Biochemist: The target is bacterial 2-amino-4-hydroxy-6-hydroxymethyldihydropteridine pyrophosphokinase: MLYSNPKLSIIRTKYFPTTFRDHGLAHRAIIGMGGNVGDVASRFERVICYLQRAGRLRVLQTAPLLKNPPFGFLDQPDFLNTVVLIETDLSPLELIRYLLWVEKRFGRKRTFKNAPRTLDLDIIFYDDLRMKTMRLEVPHPKFHERESVMIPLGYLKDGSR

The starting nanobody is: EVQLLESGGGLVQPGGSLRLSCAASGFMFYYISMSWVRQAPGKGPEWVSGIIYDGDKTYYADSVKGRFTISRDNSKNTLYLQMNSLRAEDTAVYYCARVIFPGGTPLPIFLYRGQGTLVTVSS

Structure prediction before any mutation:
Amino acid sequence: MLYSNPKLSIIRTKYFPTTFRDHGLAHRAIIGMGGNVGDVASRFERVICYLQRAGRLRVLQTAPLLKNPPFGFLDQPDFLNTVVLIETDLSPLELIRYLLWVEKRFGRKRTFKNAPRTLDLDIIFYDDLRMKTMRLEVPHPKFHERESVMIPLGYLKDGSR
Amino acid sequence: EVQLLESGGGLVQPGGSLRLSCAASGFMFYYISMSWVRQAPGKGPEWVSGIIYDGDKTYYADSVKGRFTISRDNSKNTLYLQMNSLRAEDTAVYYCARVIFPGGTPLPIFLYRGQGTLVTVSS
Repeated sequence: MLYSNPKLSIIRTKYFPTTFRDHGLAHRAIIGMGGNVGDVASRFERVICYLQRAGRLRVLQTAPLLKNPPFGFLDQPDFLNTVVLIETDLSPLELIRYLLWVEKRFGRKRTFKNAPRTLDLDIIFYDDLRMKTMRLEVPHPKFHERESVMIPLGYLKDGSR
Repeated sequence: EVQLLESGGGLVQPGGSLRLSCAASGFMFYYISMSWVRQAPGKGPEWVSGIIYDGDKTYYADSVKGRFTISRDNSKNTLYLQMNSLRAEDTAVYYCARVIFPGGTPLPIFLYRGQGTLVTVSS
């Protein structure tokens, strides 16, 4: 049986998709980005600028954004998802800690609000590492079953290393 | 530029075997689940077989189970379909496709397909 999901659309912005210069850091990772509150596209653009300026990792490629428009009775914010290819000298655990810090910087500000602004950053792959610990599972355990990951992932180019 | 280039089709007698190949380029093949789909003359497309990104799980339509084997070589960016015990009803254009298997089910969502290779099973 064959089917498709026609409700998904691709959105292109200044930095999604794009390619940046390789700086030769030791490791590569694929990071999932997600958000569903506020101006998510603008937030993702600012995250890319921040990551490149801070220099603790370097973004190499970004996929376009995947939009899942609201469906049903209620207006809901658009869900936007994408993936980015990065290079870094951070270890997997250092990378998780850094990504969590970035999430907080661009995400929920206070516990009193129903946090309308959310940034989710997940490690999907780290090099060819396979590991499962309390803090990290790579490859992300169900990435290959999720349109929100797999559709953007198909836009990343196989780069030489 | 994303490309899926199927090859290995041809004319084969019933009971024979054939191996299809699909050369992938322009995307990160290792991370992408793949399928074979076929379309017989005058019929709609029929999903044949699927394989997840690392090859750990494979799926088959009932019509080909036990006769066909899907495999992948991620170092060569190539998908394969070994077809044994071929029957006249296997005659079709065979397409390599990028897919998702949502929830680990054998109900793929198709994202992109190649140009196809013709398999004819005839006496």

Where do they meet?

Structural biologist: All structures and substitution effects here are inferred from computer predictions, not measured. Numbering each chain sequentially, CDR1 covers target Ile30, Phe125, Leu153 and Leu156. CDR2 meets target Phe143, His144 and Arg130, while CDR3 spans the target's Glu145 to Gly154 stretch and its N-terminus.

Biochemist: I can only afford improvements. Does alanine in place of Gly26, with leucine in place of Phe27, qualify?

Structural biologist: It doesn't; predicted binding falls. Leu27 rests against target Lys157, but binder Met28 loses that contact and its backbone hydrogen bond to target Leu156. The pair may unsettle CDR1. The start remains the incumbent.

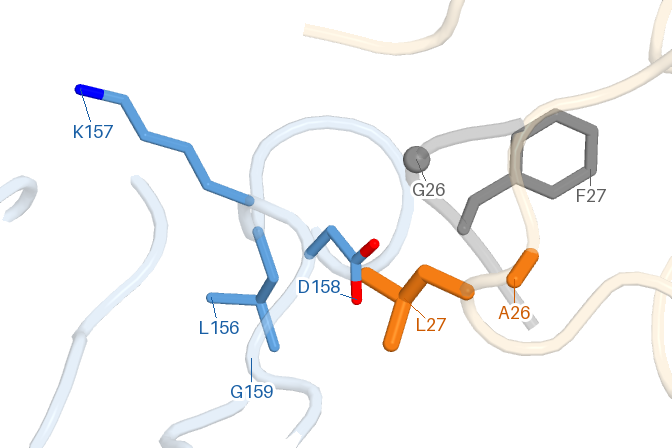
Leucine in place of Phe27 and alanine in place of Gly26, overlaid near target Leu156 and Lys157, with old side chains gray, new ones orange and target residues blue. Throughout, dashed lines are the polar contacts of just the one model drawn; the text follows the consensus of the predictions, so the two can differ.

Biochemist: Classify glutamine in place of Gly103: stronger, weaker or unchanged?

Structural biologist: Unchanged, as modelled. Glutamine lies against target Glu145, but binder Gly104 loses its backbone hydrogen bond to that residue, perhaps an even trade. Glycine stays.

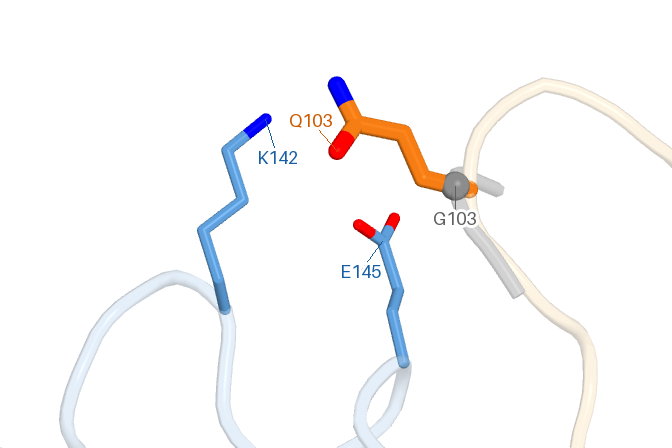
Glutamine in place of Gly103, near target Lys142 and Glu145.

Biochemist: Which binds more tightly, the incumbent or the variant with isoleucine in place of Phe110?

Structural biologist: Neither, by prediction. The ring's contact with target Leu2 gives way to a graze of Tyr3, while binder Ile52 settles against target His144, possibly compensating. Phenylalanine stays.

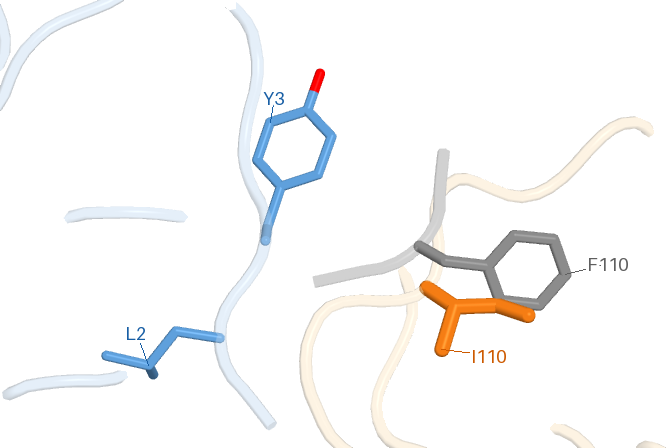
Isoleucine in place of Phe110, near target Leu2 and Tyr3.

Biochemist: Your verdict on isoleucine in place of Phe27, phenylalanine in place of Tyr31, valine in place of Ile32 and asparagine in place of Ile52?

Structural biologist: Predicted to be severely detrimental, so none is kept. Binder Tyr31 and Ile32 normally share target Leu153, but the variant cannot be placed reliably, so contacts can't explain the drop.

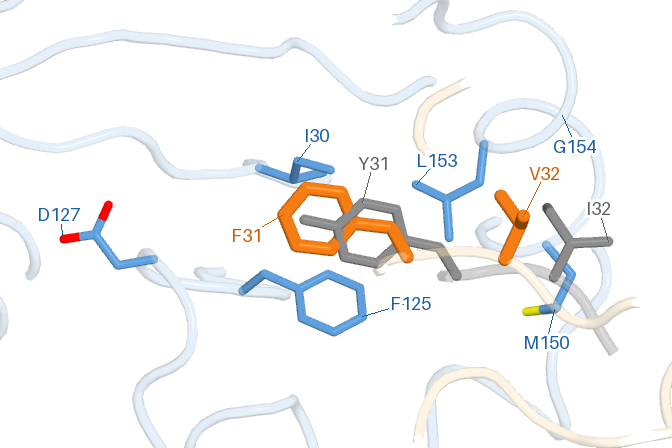
Phenylalanine in place of Tyr31 and valine in place of Ile32, near target Ile30, Phe125 and Leu153.

Biochemist: How does valine in place of Pro108 affect complex formation?

Structural biologist: It is predicted to favour it, giving a new incumbent. Proline makes no lasting contact, and valine only brushes target Leu2. Binder Leu107 takes over target Glu147 from binder Ile109, so the benefit may come from CDR3 rearranging in this particular sequence.

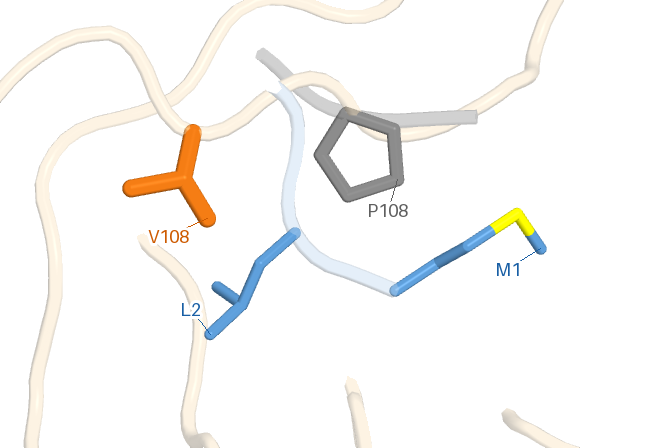
Valine in place of Pro108, overlaid near target Met1 and Leu2.

Biochemist: Is this set worth my budget: isoleucine in place of Met28, tryptophan in place of Tyr53, serine in place of Asp54 and glycine in place of Pro102?

Structural biologist: No; computed binding is flat, and the incumbent stands. Trp53 keeps tyrosine's aromatic partners and adds target Pro139. Ser54 gives up the salt bridge to target Arg130, but binder Asp56 takes it over, which may cushion the loss.

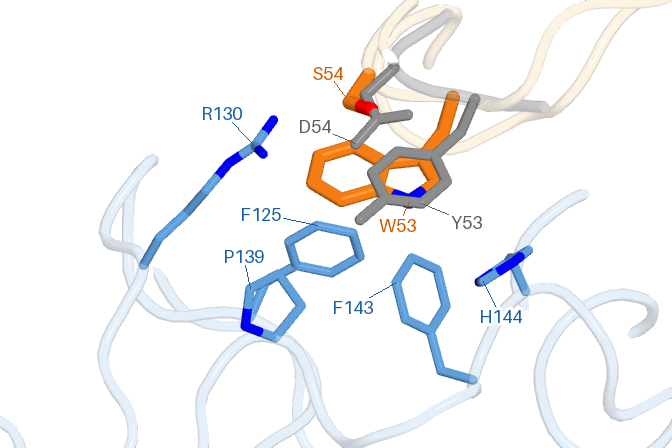
Tryptophan in place of Tyr53 and serine in place of Asp54, near target Arg130, Pro139 and Phe143.

Biochemist: Stronger, weaker or unchanged: alanine in place of Tyr31, aspartate in place of Leu107, proline in place of Val108 and tryptophan in place of Phe110?

Structural biologist: Stronger, by prediction, and all four carry forward. Ala31 loses target Ile30 but retains Phe125 and Leu153. Position 110 exchanges packing around target Ile151 for a backbone hydrogen bond with target Tyr3, while Asp107 and Pro108 have no stable partners. No single substitution can take the credit.

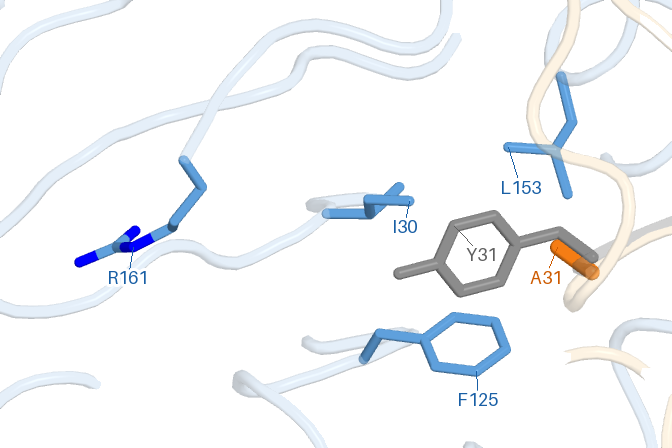
Alanine in place of Tyr31, near target Ile30, Phe125 and Leu153.

Biochemist: Which holds tighter, the incumbent or a variant with just isoleucine in place of Met28?

Structural biologist: Their predicted binding is equivalent, so methionine stays. The shorter, branched isoleucine keeps target Leu156 but loses Leu85 and Lys157. Binder Ile32 regains target Leu153, perhaps offsetting that.

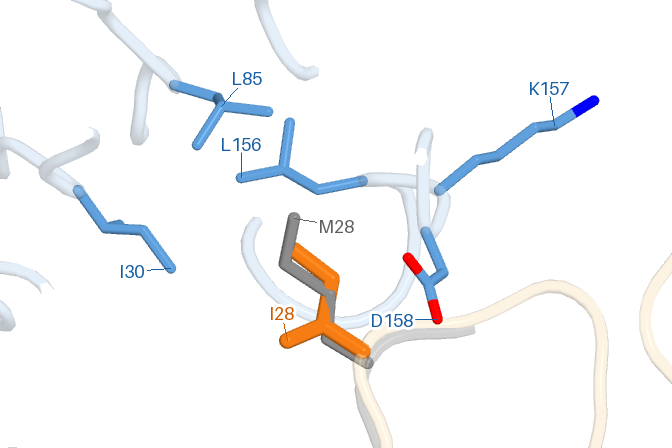
Isoleucine in place of Met28, near target Leu85, Leu156 and Lys157.

Biochemist: What's the verdict on tyrosine in place of Phe27, phenylalanine in place of Tyr30, threonine in place of Ile52 and leucine in place of Gly104?

Structural biologist: Detrimental, as modelled, and not retained. Phe30 adds target Ile30, but positions 52 and 104 lose their light contacts, and binder Ile100 and Ile109 both leave target Glu147. Those losses may outweigh the new packing.

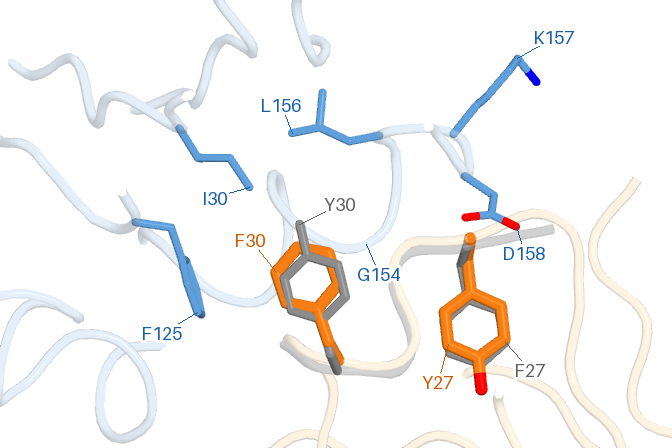
Phenylalanine in place of Tyr30 and tyrosine in place of Phe27, near target Ile30, Phe125 and Leu156.

Biochemist: What happens to complex formation with lysine in place of Ile109 and valine in place of Tyr112?

Structural biologist: It is predicted to be favoured, and both join the incumbent. Where isoleucine lies against target Tyr3 and Glu147, lysine instead donates a hydrogen bond to the backbone of target Leu8. Position 112 loses a faint contact with target Met1. The binder shifts, bringing its Ile100 against target Ile151, so the gain may be spread across the interface.

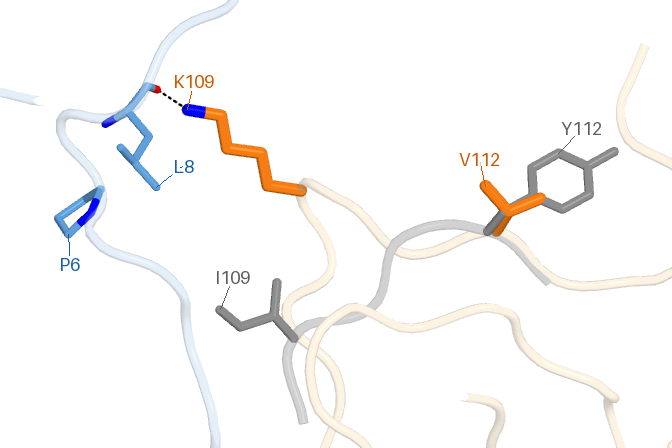
Lysine in place of Ile109 and valine in place of Tyr112, overlaid near target Pro6 and Leu8.

Biochemist: Should I spend anything on arginine in place of Tyr30 with threonine in place of Ile32?

Structural biologist: No; expected binding is level, and neither is kept. Arg30 retains target Phe125 and adds a salt bridge to Asp128, but the smaller, polar Thr32 loses target Leu153. The effects may cancel.

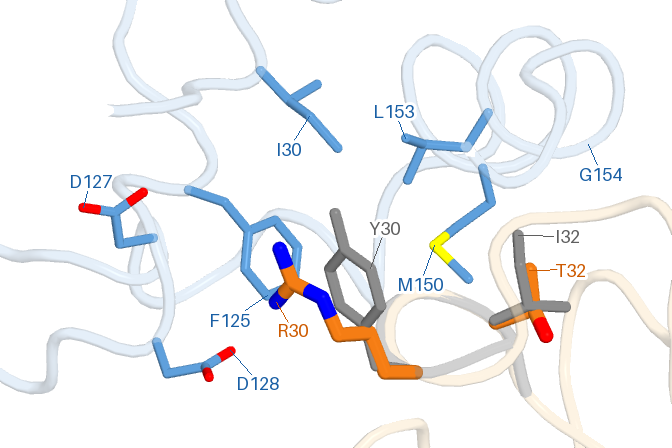
Arginine in place of Tyr30 and threonine in place of Ile32, near target Phe125, Asp128 and Leu153.

Biochemist: How would you classify aspartate in place of Gly26, arginine in place of Ser33, arginine in place of Tyr53 and valine in place of Trp110?

Structural biologist: A much weaker predicted binder, so the incumbent holds. This round yields no trustworthy structure. Removing rings that meet target Phe125, Phe143, Ile10 and Ile151 could be costly, as could the added charges, but that is conjecture.

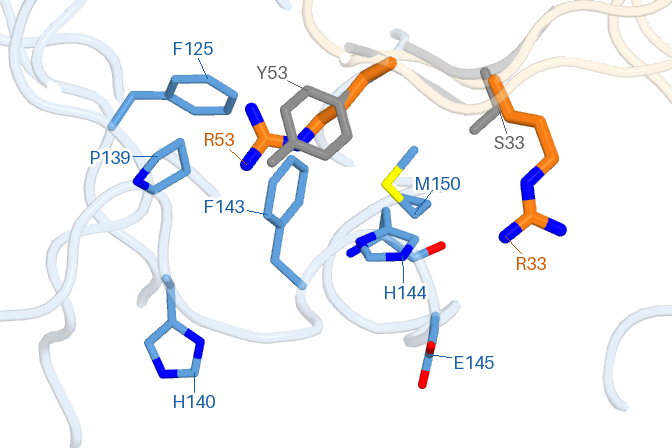
Arginine in place of both Tyr53 and Ser33, laid onto the incumbent's pose near target Phe143, His144 and Met150.

Biochemist: Compare the incumbent with asparagine in place of Arg98 plus valine in place of Pro108. Which is tighter?

Structural biologist: The incumbent, by a wide predicted margin. The shorter Asn98 loses arginine's hydrogen bond to the backbone of target Gly154. The binder moves, position 108 leaves target Tyr3, and binder Asp107 loses its hydrogen bonds to target Ser4. Valine's earlier benefit casts suspicion on Asn98, but Pro108 now has a contact to lose, so either could matter.

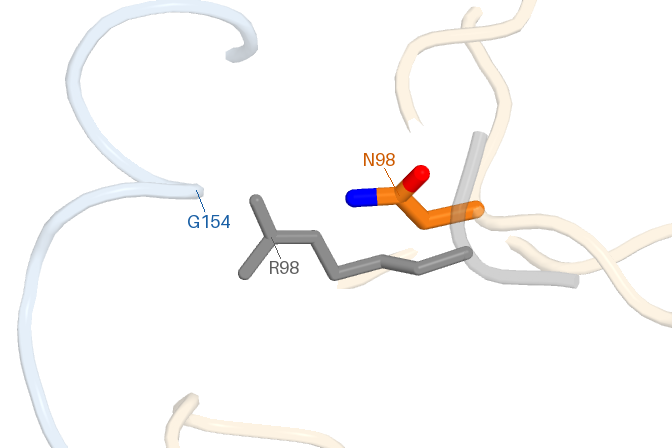
Asparagine in place of Arg98, near target Gly154.

Biochemist: Your verdict on valine in place of Tyr30?

Structural biologist: Neutral in the prediction, so tyrosine stays. Valine loses target Phe125, while binder Met28 swaps contact with target Leu85 for a backbone hydrogen bond to Leu156. This ring seems dispensable.

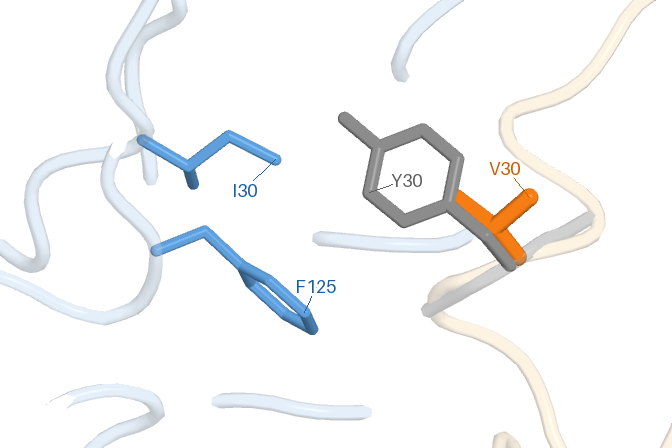
Valine in place of Tyr30, near target Ile30 and Phe125.

Biochemist: Predict complex formation with tyrosine in place of Asp107 and phenylalanine in place of Trp110.

Structural biologist: It is expected to be strongly disfavoured, so neither is adopted. Both incumbent residues hydrogen-bond to target Ser4. In the altered pose, Tyr107 has no settled partner, and Phe110 meets target Met1 and the Tyr3 backbone instead of Ile10 and Ile151. Losing both polar and hydrophobic anchoring probably explains the drop.

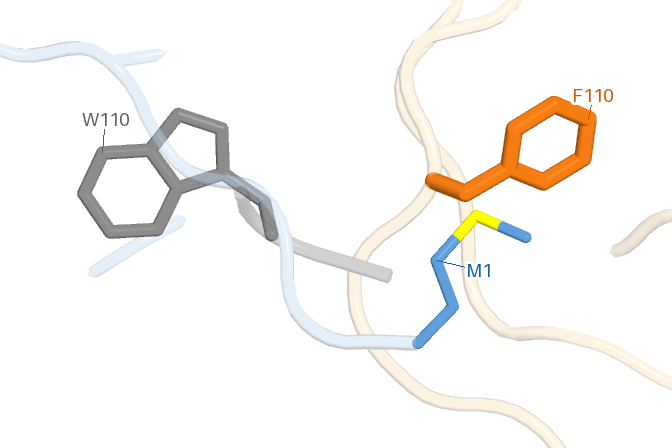
Phenylalanine in place of Trp110, overlaid near target Met1.

Biochemist: Does alanine in place of Gly103, with glutamate in place of Pro108, earn a share of my budget?

Structural biologist: It doesn't; modelled binding declines, and the incumbent stays. Neither new residue engages the target, and binder Asp107 loses target Tyr3 and its bond to the Ser4 backbone. Glycine's flexibility or proline's rigidity may help position this version of the loop.

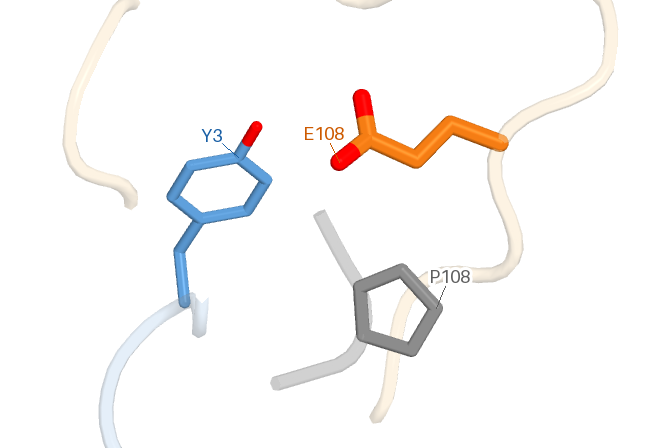
Glutamate in place of Pro108, overlaid near target Tyr3.

Biochemist: Which design comes out best overall?

Structural biologist: This one, predicted to bind far better than the start: EVQLLESGGGLVQPGGSLRLSCAASGFMFYAISMSWVRQAPGKGPEWVSGIIYDGDKTYYADSVKGRFTISRDNSKNTLYLQMNSLRAEDTAVYYCARVIFPGGTPDPKWLVRGQGTLVTVSS

It carries Ala31, Asp107, Lys109, Trp110 and Val112, and its interface is modelled with confidence.

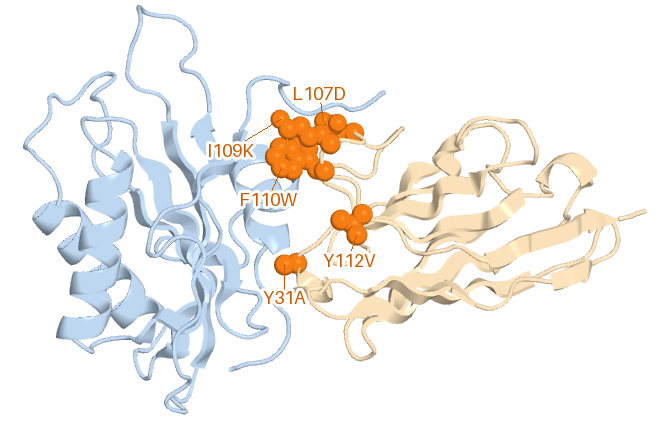
The whole final complex, with the target pale blue, the binder pale orange and side chains that differ from the start as orange spheres.

Biochemist: So what does this target want from a binder?

Structural biologist: The predictions favour hydrophobic packing combined with well-placed polar groups. Binder Met28, Ala31 and Ile32 cover the patch around target Leu153 and Leu156. An aromatic at binder position 53 suits target Phe125, Phe143 and His144, with a nearby carboxylate for target Arg130.

In CDR3, they favour the long hydrogen-bond donors Arg98 and Lys109 for the target backbone, Asp107 and Trp110 for target Ser4, and nonpolar bulk at 100 and 110 against target Ile151. Binder positions 28 and 30 tolerate some variation.

They argue against shortening Arg98, replacing Asp107 and Trp110 together, or disturbing Pro108 once it meets target Tyr3. Variants that alter binder Phe27 or put a polar residue at 52 also fare worse. All these warnings come from combined substitutions, so individual blame remains uncertain.